# Substitutions in a minibinder against a Streptomyces L,D-transpeptidase

The target is an L,D-transpeptidase from Streptomyces, possibly a single domain of it.

Target sequence: MTLHARPIRSGAPGYPTRIGWHRVYLRDRHHRSSLYDNAPMPHSQFFSGGQAFHGHHGSMYAPPGSHGCVNMRVADAKAPWTAARKGTRVFIYGRKPR

Starting binder: QEEEIEELIEALANAPDPKGPGFILIVYYVTKNGPGAIAIIPASIVRALRKGGRKALSKKDLRRLERLLRRMLEEVEKALKEQ

Predicted structure:
């Protein structure tokens, strides 16, 4: 069993990525955002009300965060695309403030 | 950090039915302010946890899961330092 963690960029203040259990309900390998300048969202997998995890060409460390989607490096998005299917469960954990 | 690892393992043990296609993806973010980590958890690990908790996993699998979760938390901390 080989397990790997990869960095992501989640929702900015005011646009929180939804916490808790979800499922992948829609997958679109070549998605483009109709709301945000037709931006490419490669390997999009939607889990809650328009929020998806997907490839993103920008830095995972750049502030502010996203508008709620989970951004990952484009190269990193391939493994979740291959491993998940419609119905795959997704858990979003929110660390408590210190 | 160990309290958070315990929370994550408990959440996996209380996962909704994983009868669907396979893997549980964990996405992590800090204080809802952006940086986080993602991992792919084999569905077999989640099914075992649902059935009998930590004891249902081999010692090897449990150590590897805990190491993964620790690395996820560390990735989040690294991302906070880089902001």
């Amino acid at each position: 069993m080989t397990l790997h963690a990869r960095p992501i960029r989640s929702g900015a203040p005011g646009y929180p990525t939804r916490i808790g259990w979800h499922r992948v309900y829609l997958r679109d390998r070549h998605h483009r955002s109709s709301l945000y300048d037709n931006a490419p969202m490669p390997h999009s997998q939607f889990f809650s009300g328009g929020q998806a995890f997907h490839g993103h060409h920008g830095s995972m460390y750049a502030p502010p965060g996203s508008h709620g989607c989970v951004n990952m490096r484009v190269a990193d998005a391939k493994a979740p695309w291959t491993a998940a299917r419609k119905g795959t469960r997704v858990f979003i954990y929110g660390r408590k403030p210190r | 950090q160990e309290e958070e690892i315990e929370e994550l393992i408990e959440a996996l043990a209380n996962a909704p039915d994983p009868k669907g296609p396979g893997f549980i993806l964990i996405v992590y973010y800090v204080t809802k302010n952006g940086p986080g980590a993602i991992a792919i958890i084999p569905a077999s690990i989640v099914r075992a946890l649902r059935k009998g908790g930590r004891k249902a996993l081999s010692k090897k699998d449990l150590r590897r899961l805990e190491r993964l979760l620790r690395r996820m938390l560390e990735e989040v901390e690294k991302a906070l330092k880089e902001q």

All structures and binding outcomes here are computed, not measured.

## F23I and V30D

With F to I at position 23 and V to D at position 30 installed, the design is predicted to be a superior binder. F23 lies against target A83, whereas I23 meets target W21 and R89, and binder I24 moves from that pair to target F53 and P80. D30 gains a main-chain hydrogen bond with target R95. The binder's first strand seems to slip into a better register, though neither substitution can take sole credit. This mutant becomes the template.

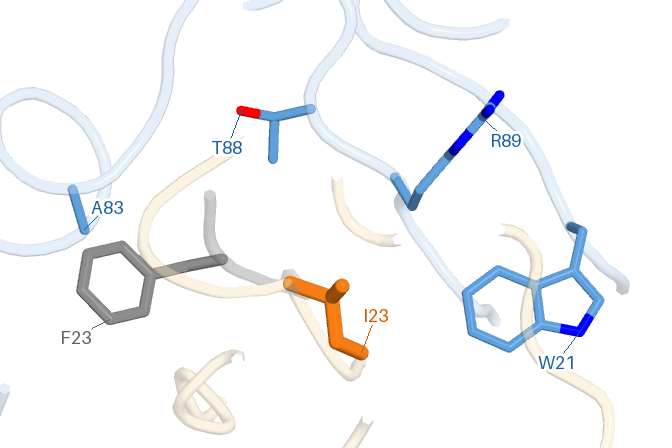
F to I at position 23 near target W21, A83 and R89, with the old side chain gray, the new one orange and the target blue. These views use one predicted model apiece and draw its polar contacts as dashes; some don't hold up in repeat predictions, and the text doesn't count them.

## E7P and E82A

One would expect the mutant with E to P at position 7 and E to A at position 82 to bind about as tightly as the template. P7 still touches target Y93 but cannot hydrogen-bond through its side chain, while A82 settles against target Y61. Small losses and gains may cancel, and the template stays.

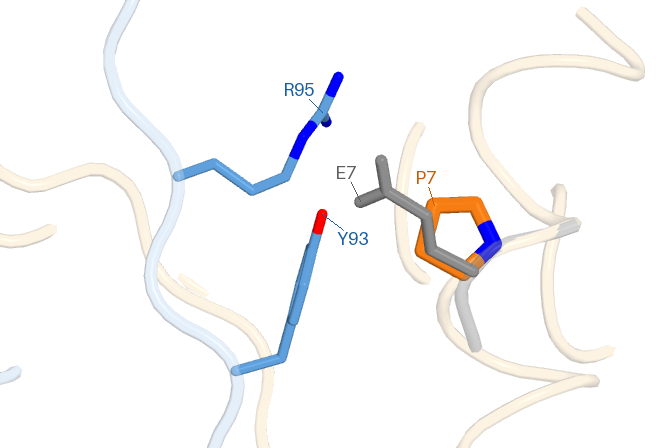
E to P at position 7, beside target Y93 and R95.

## L8I and I26Q

Once L to I at position 8 and I to Q at position 26 are made, the modelled binder holds the target more loosely. Binder residue 8 stays on target Y93. Q26 preserves the strand pairing but puts an amide among target I8, V70 and I92, where shedding its water is probably costly. Neither substitution is kept.

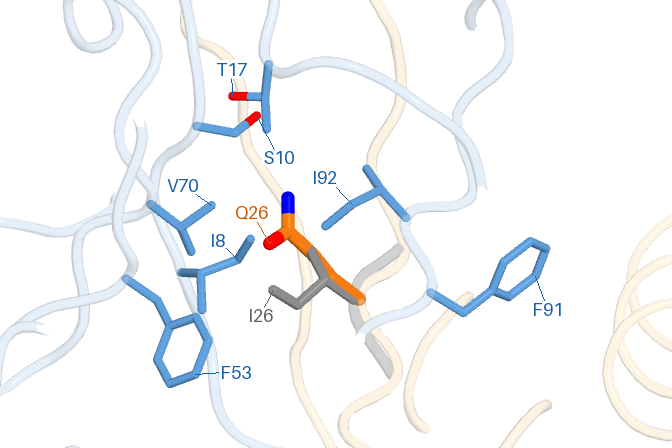
I to Q at position 26, among target I8, F53, V70 and I92.

## L8I, A37S, L68A and A79R

The computed effect of L to I at position 8, A to S at position 37, L to A at position 68 and A to R at position 79 is an improvement in binding. R79 stays against target Y61 and is long enough to hydrogen-bond to the backbone of target I8 and M60. S37 bonds to the backbone of target R6, and binder I40 now pairs with target L3.

Binder I8 remains on target Y93, while the smaller A68 keeps target L3 but releases H4 and A5. The added hydrogen bonds plausibly explain the gain, and all four substitutions enter the template.

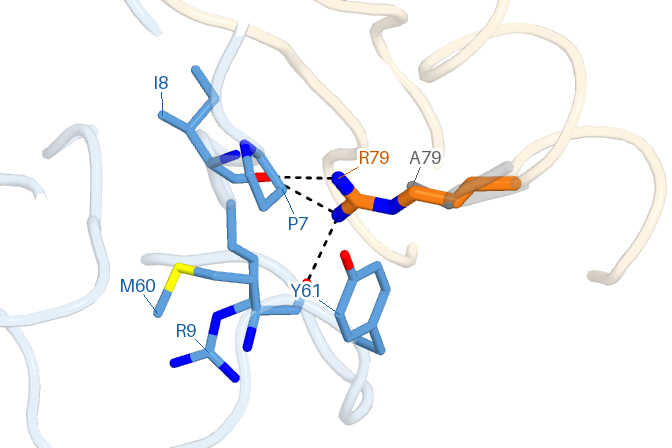
A to R at position 79, with target I8, M60 and Y61.

## D17L and I38M

Modelled here are D to L at position 17 and I to M at position 38, and they appear to impair binding. L17 retains its main-chain bond to target R89. M38 leaves target M1 and I8 for F53 and P80, and binder I40 stops pairing with target L3. The branched isoleucine may hold this second strand in place better. The template is unchanged.

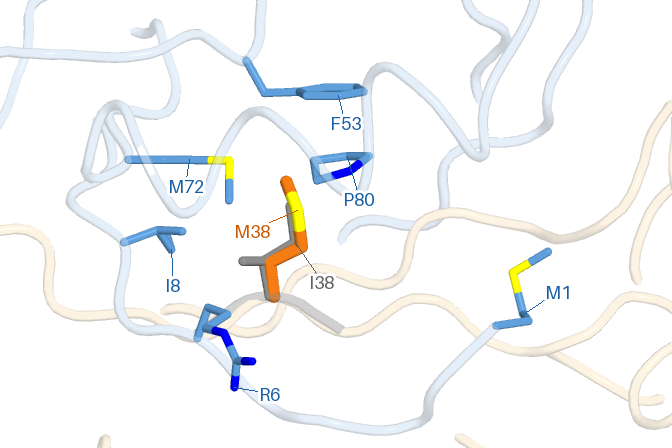
I to M at position 38, among target M1, I8, F53, M72 and P80.

## K19E, D30G, T31E and I40Q

Our model suggests that K to E at position 19, D to G at position 30, T to E at position 31 and I to Q at position 40 severely hinder recognition of the target. E19 turns a like-charge encounter with target R89 into a salt bridge, but that is not enough. Polar Q40 sits against nonpolar target M1, P80 and A83, and binder K32 loses its backbone bond with target G65, perhaps because the altered loop loosens. The mutant is dropped.

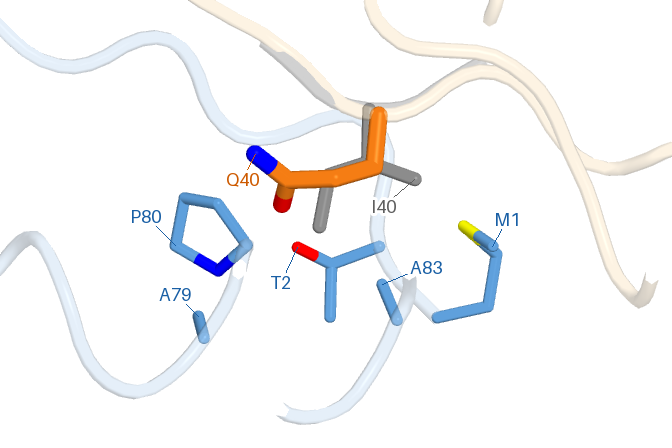
I to Q at position 40, near target M1, P80 and A83.

## G20H and I24A

With G to H at position 20 and I to A at position 24, the design is predicted to be a far inferior binder. H20 picks up target R85, G87 and T88, but A24 loses both the contact with target F53 and V90 and the pairing with R89 and F91. Removing that hydrophobic anchor is the likelier cause, and the template stands.

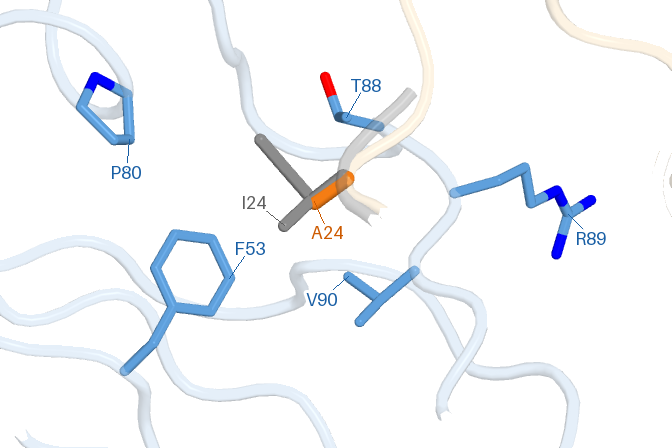
I to A at position 24, with target F53, R89 and V90.

## A15I, V27M, Y29W and R79Y

One would expect A to I at position 15, V to M at position 27, Y to W at position 29 and R to Y at position 79 to give much weaker binding than the template. I15 stays on target W21, but M27 only grazes target Y93. W29 gives up the hydrogen bond to target R95, and Y79 those to target I8 and M60. Bulk seems a poor replacement for these interactions, and nothing is carried forward.

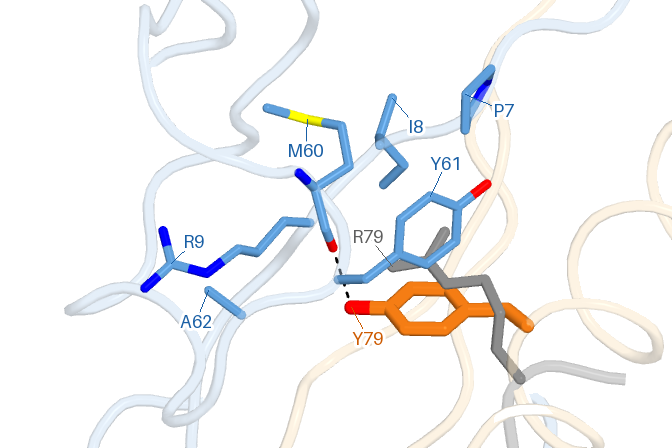
R to Y at position 79, beside target I8, M60 and Y61.

## E4M and D30N

Once E to M at position 4 and D to N at position 30 are introduced, the design is predicted to bind much as before. M4 still rests on target Y93 and R95 but forfeits the salt bridge. N30 may compensate by hydrogen-bonding to the backbone of target G11, A12 and R95. The template is retained.

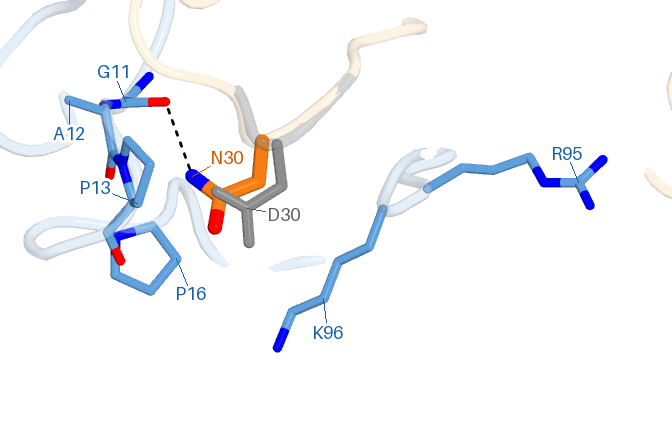
D to N at position 30, near target G11, A12, P16 and R95.

## I23Y and T31E

Judged against the template, the computed effect of I to Y at position 23 and T to E at position 31 is a large reduction in binding. Y23 keeps target W21 and R89, so its contacts explain little. E31 comes away from target P97, and binder K32 again loses target G65, which suggests a disturbed loop. Both substitutions are discarded.

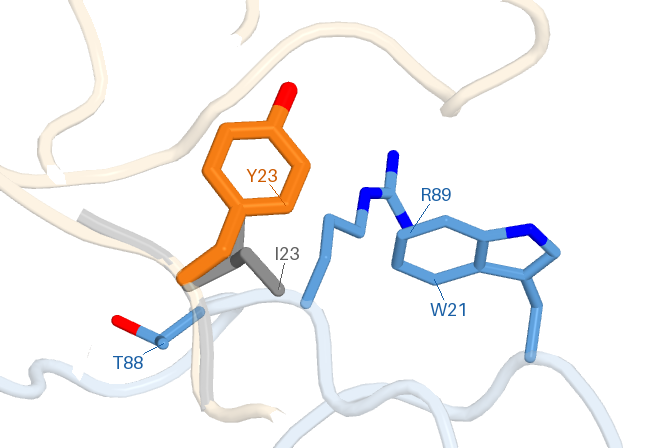
I to Y at position 23, against target W21, T88 and R89.

## E4W and V27T

This model carries E to W at position 4 and V to T at position 27, which appear to impair binding. W4 lies on target Y93 and R95 without the salt bridge, and the more polar T27 scarcely reaches Y93. Since the M4 mutant tolerates losing that bridge, I suspect position 27 or the tryptophan's bulk. The template stays.

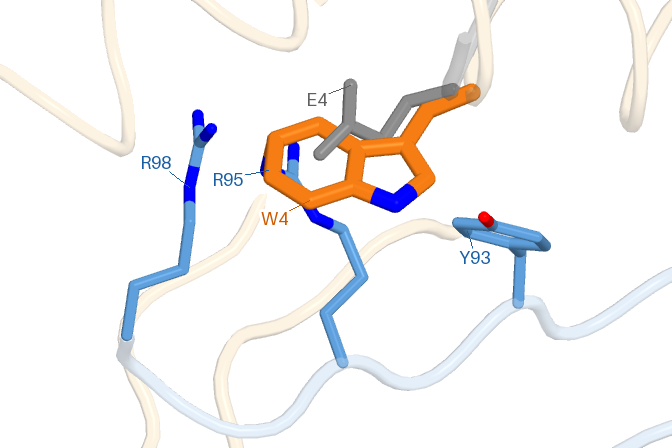
E to W at position 4, with target Y93, R95 and R98.

## G36L and I45L

The model suggests that G to L at position 36 and I to L at position 45 greatly hinder recognition. Binder residue 45 is peripheral either way. L36 presses on target I8 but loses the glycine's backbone bond to it, and the preceding loop lets go of target P63 and G65. There is probably little room for a side chain here, and the mutant is set aside.

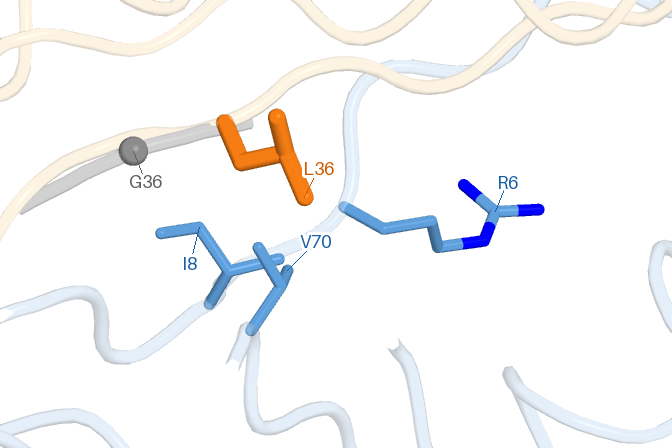
G to L at position 36, near target R6, I8 and V70.

## E4D, K19Q, D30N and I40V

With E to D at position 4, K to Q at position 19, D to N at position 30 and I to V at position 40 installed, the prediction is a roughly equivalent binder. D4 preserves the salt bridge to target R95, Q19 removes the repulsion with target R89, and N30 bonds to target G11 and A12. V40 loses the pairing with target L3, possibly offsetting those gains. The template is unchanged.

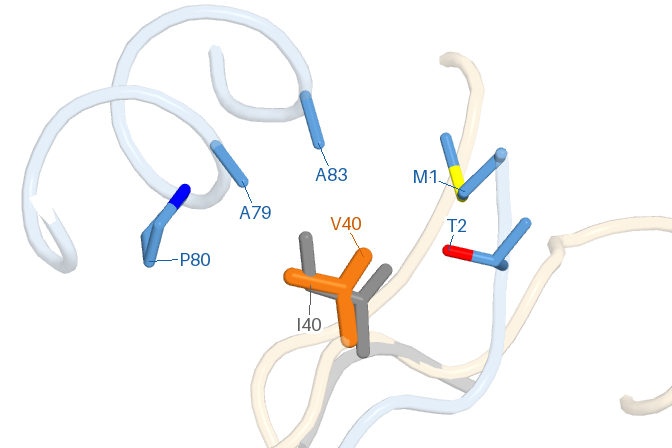
I to V at position 40, beside target M1, P80 and A83.

## I8L, Y28W, K32P and R79A

One would expect the mutant with I to L at position 8, Y to W at position 28, K to P at position 32 and R to A at position 79 to bind more weakly. Binder L8 and P32 keep the existing contacts. W28, however, lacks the hydroxyl that bonds to target T17, and binder A79 cannot reach the backbone of target I8 and M60. Either loss could be responsible, and none of the substitutions is kept.

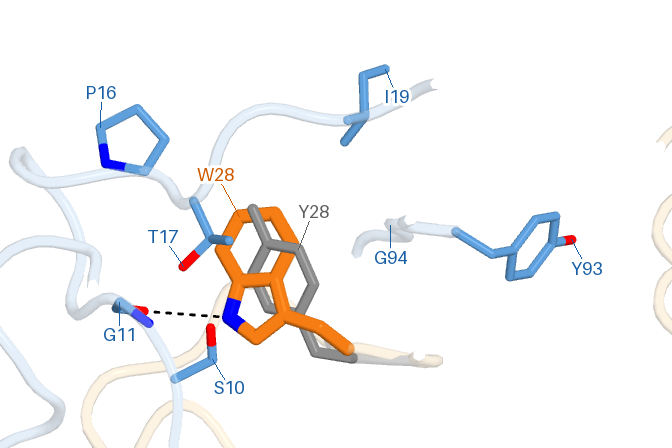
Y to W at position 28, among target S10, P16, T17 and I19.

## E3T, K32L, L65V and E75H

Once E to T at position 3, K to L at position 32, L to V at position 65 and E to H at position 75 are made, the modelled binder holds on more loosely. Binder residues 3 and 65 have little or no contact, while L32 gains target P13 and H75 gains target A5 and R6. Binder I38 and I40 leave target M1, but the contacts offer no clear explanation. The template stands.

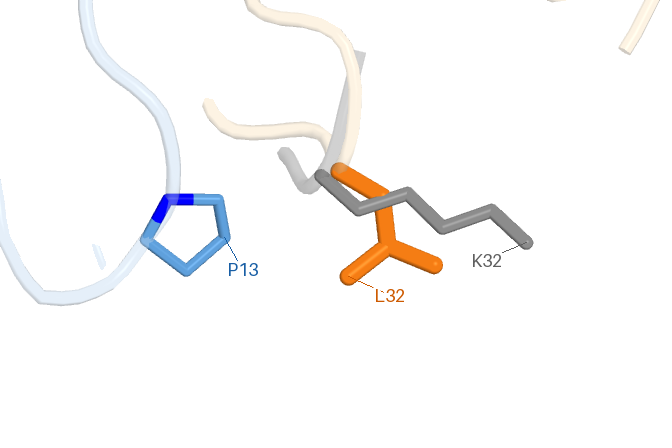
K to L at position 32, next to target P13.

## I8L, P21L, Y28F and R79E

The predicted effect of I to L at position 8, P to L at position 21, Y to F at position 28 and R to E at position 79 is a reduction in binding. L8 keeps target Y93, and L21 gains a backbone bond with target A83. Yet F28 cannot donate a hydrogen bond to target T17, nor E79 to target I8 and M60, again suggesting that these donors matter. The mutant is dropped.

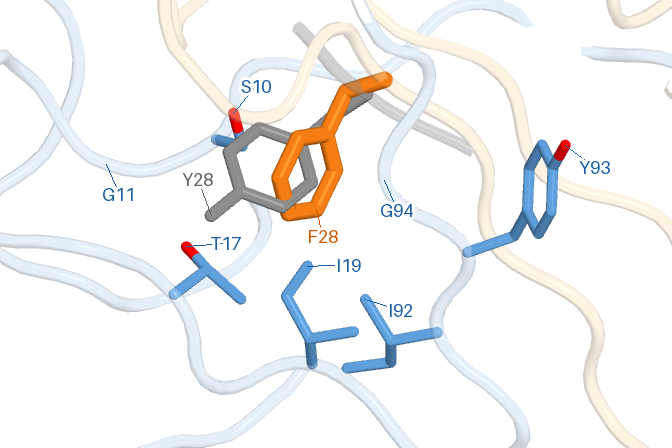
Y to F at position 28, among target S10, T17, I19 and I92.

## T31F and G36Y

Modelled in this case are T to F at position 31 and G to Y at position 36, and they appear to impair binding sharply. F31 leaves target P97 and finds no stable partner. Y36 keeps the backbone bond to target I8 and lies against S10, but binder Y28 loses S10 and binder K32 loses target G65. The new rings may displace the loop, and neither is retained.

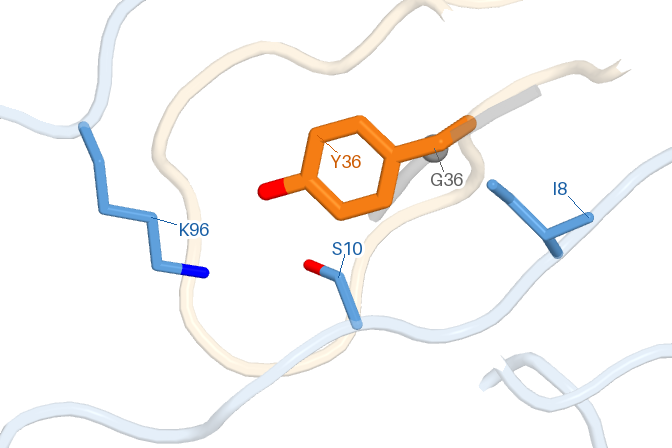
G to Y at position 36, near target I8, S10 and K96.

## The resulting design and what the target wants

The best design combines the substitutions at positions 23 and 30 with those at 8, 37, 68 and 79. It is predicted to bind far better than the start, with a confidently modelled interface.

Final binder: QEEEIEEIIEALANAPDPKGPGIILIVYYDTKNGPGSIAIIPASIVRALRKGGRKALSKKDLRRLERALRRMLEEVEKRLKEQ

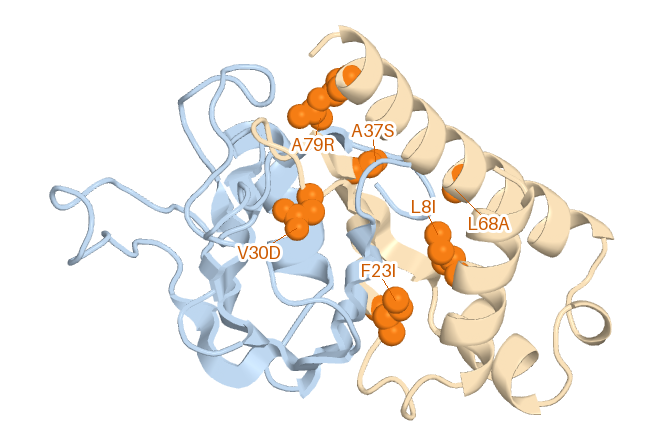
The final complex, with the target pale blue, the binder pale orange and the side chains that differ from the start as orange spheres.

The predictions favor a binder whose first strand pairs with target R89 to R95 and whose second runs along target L3 to S10. Branched hydrophobic side chains suit these strands: I23 on target W21, I24 on F53 and V90, I26 on V70 and I92, V27 on Y93, and I38 on I8 and M72. Around them, the models favor hydrogen-bond donors that reach the target backbone, namely binder Y28, S37 and R79, along with glycine at 36 and threonine at 31.

Binder positions 4, 7, 19 and 30 appear to tolerate some variation. The predictions argue against shrinking residue 24, making 26 polar, adding bulk at 36, disturbing the loop around 31, or removing the donors at 28 and 79. Because every mutant combines substitutions, each of these preferences remains an inference.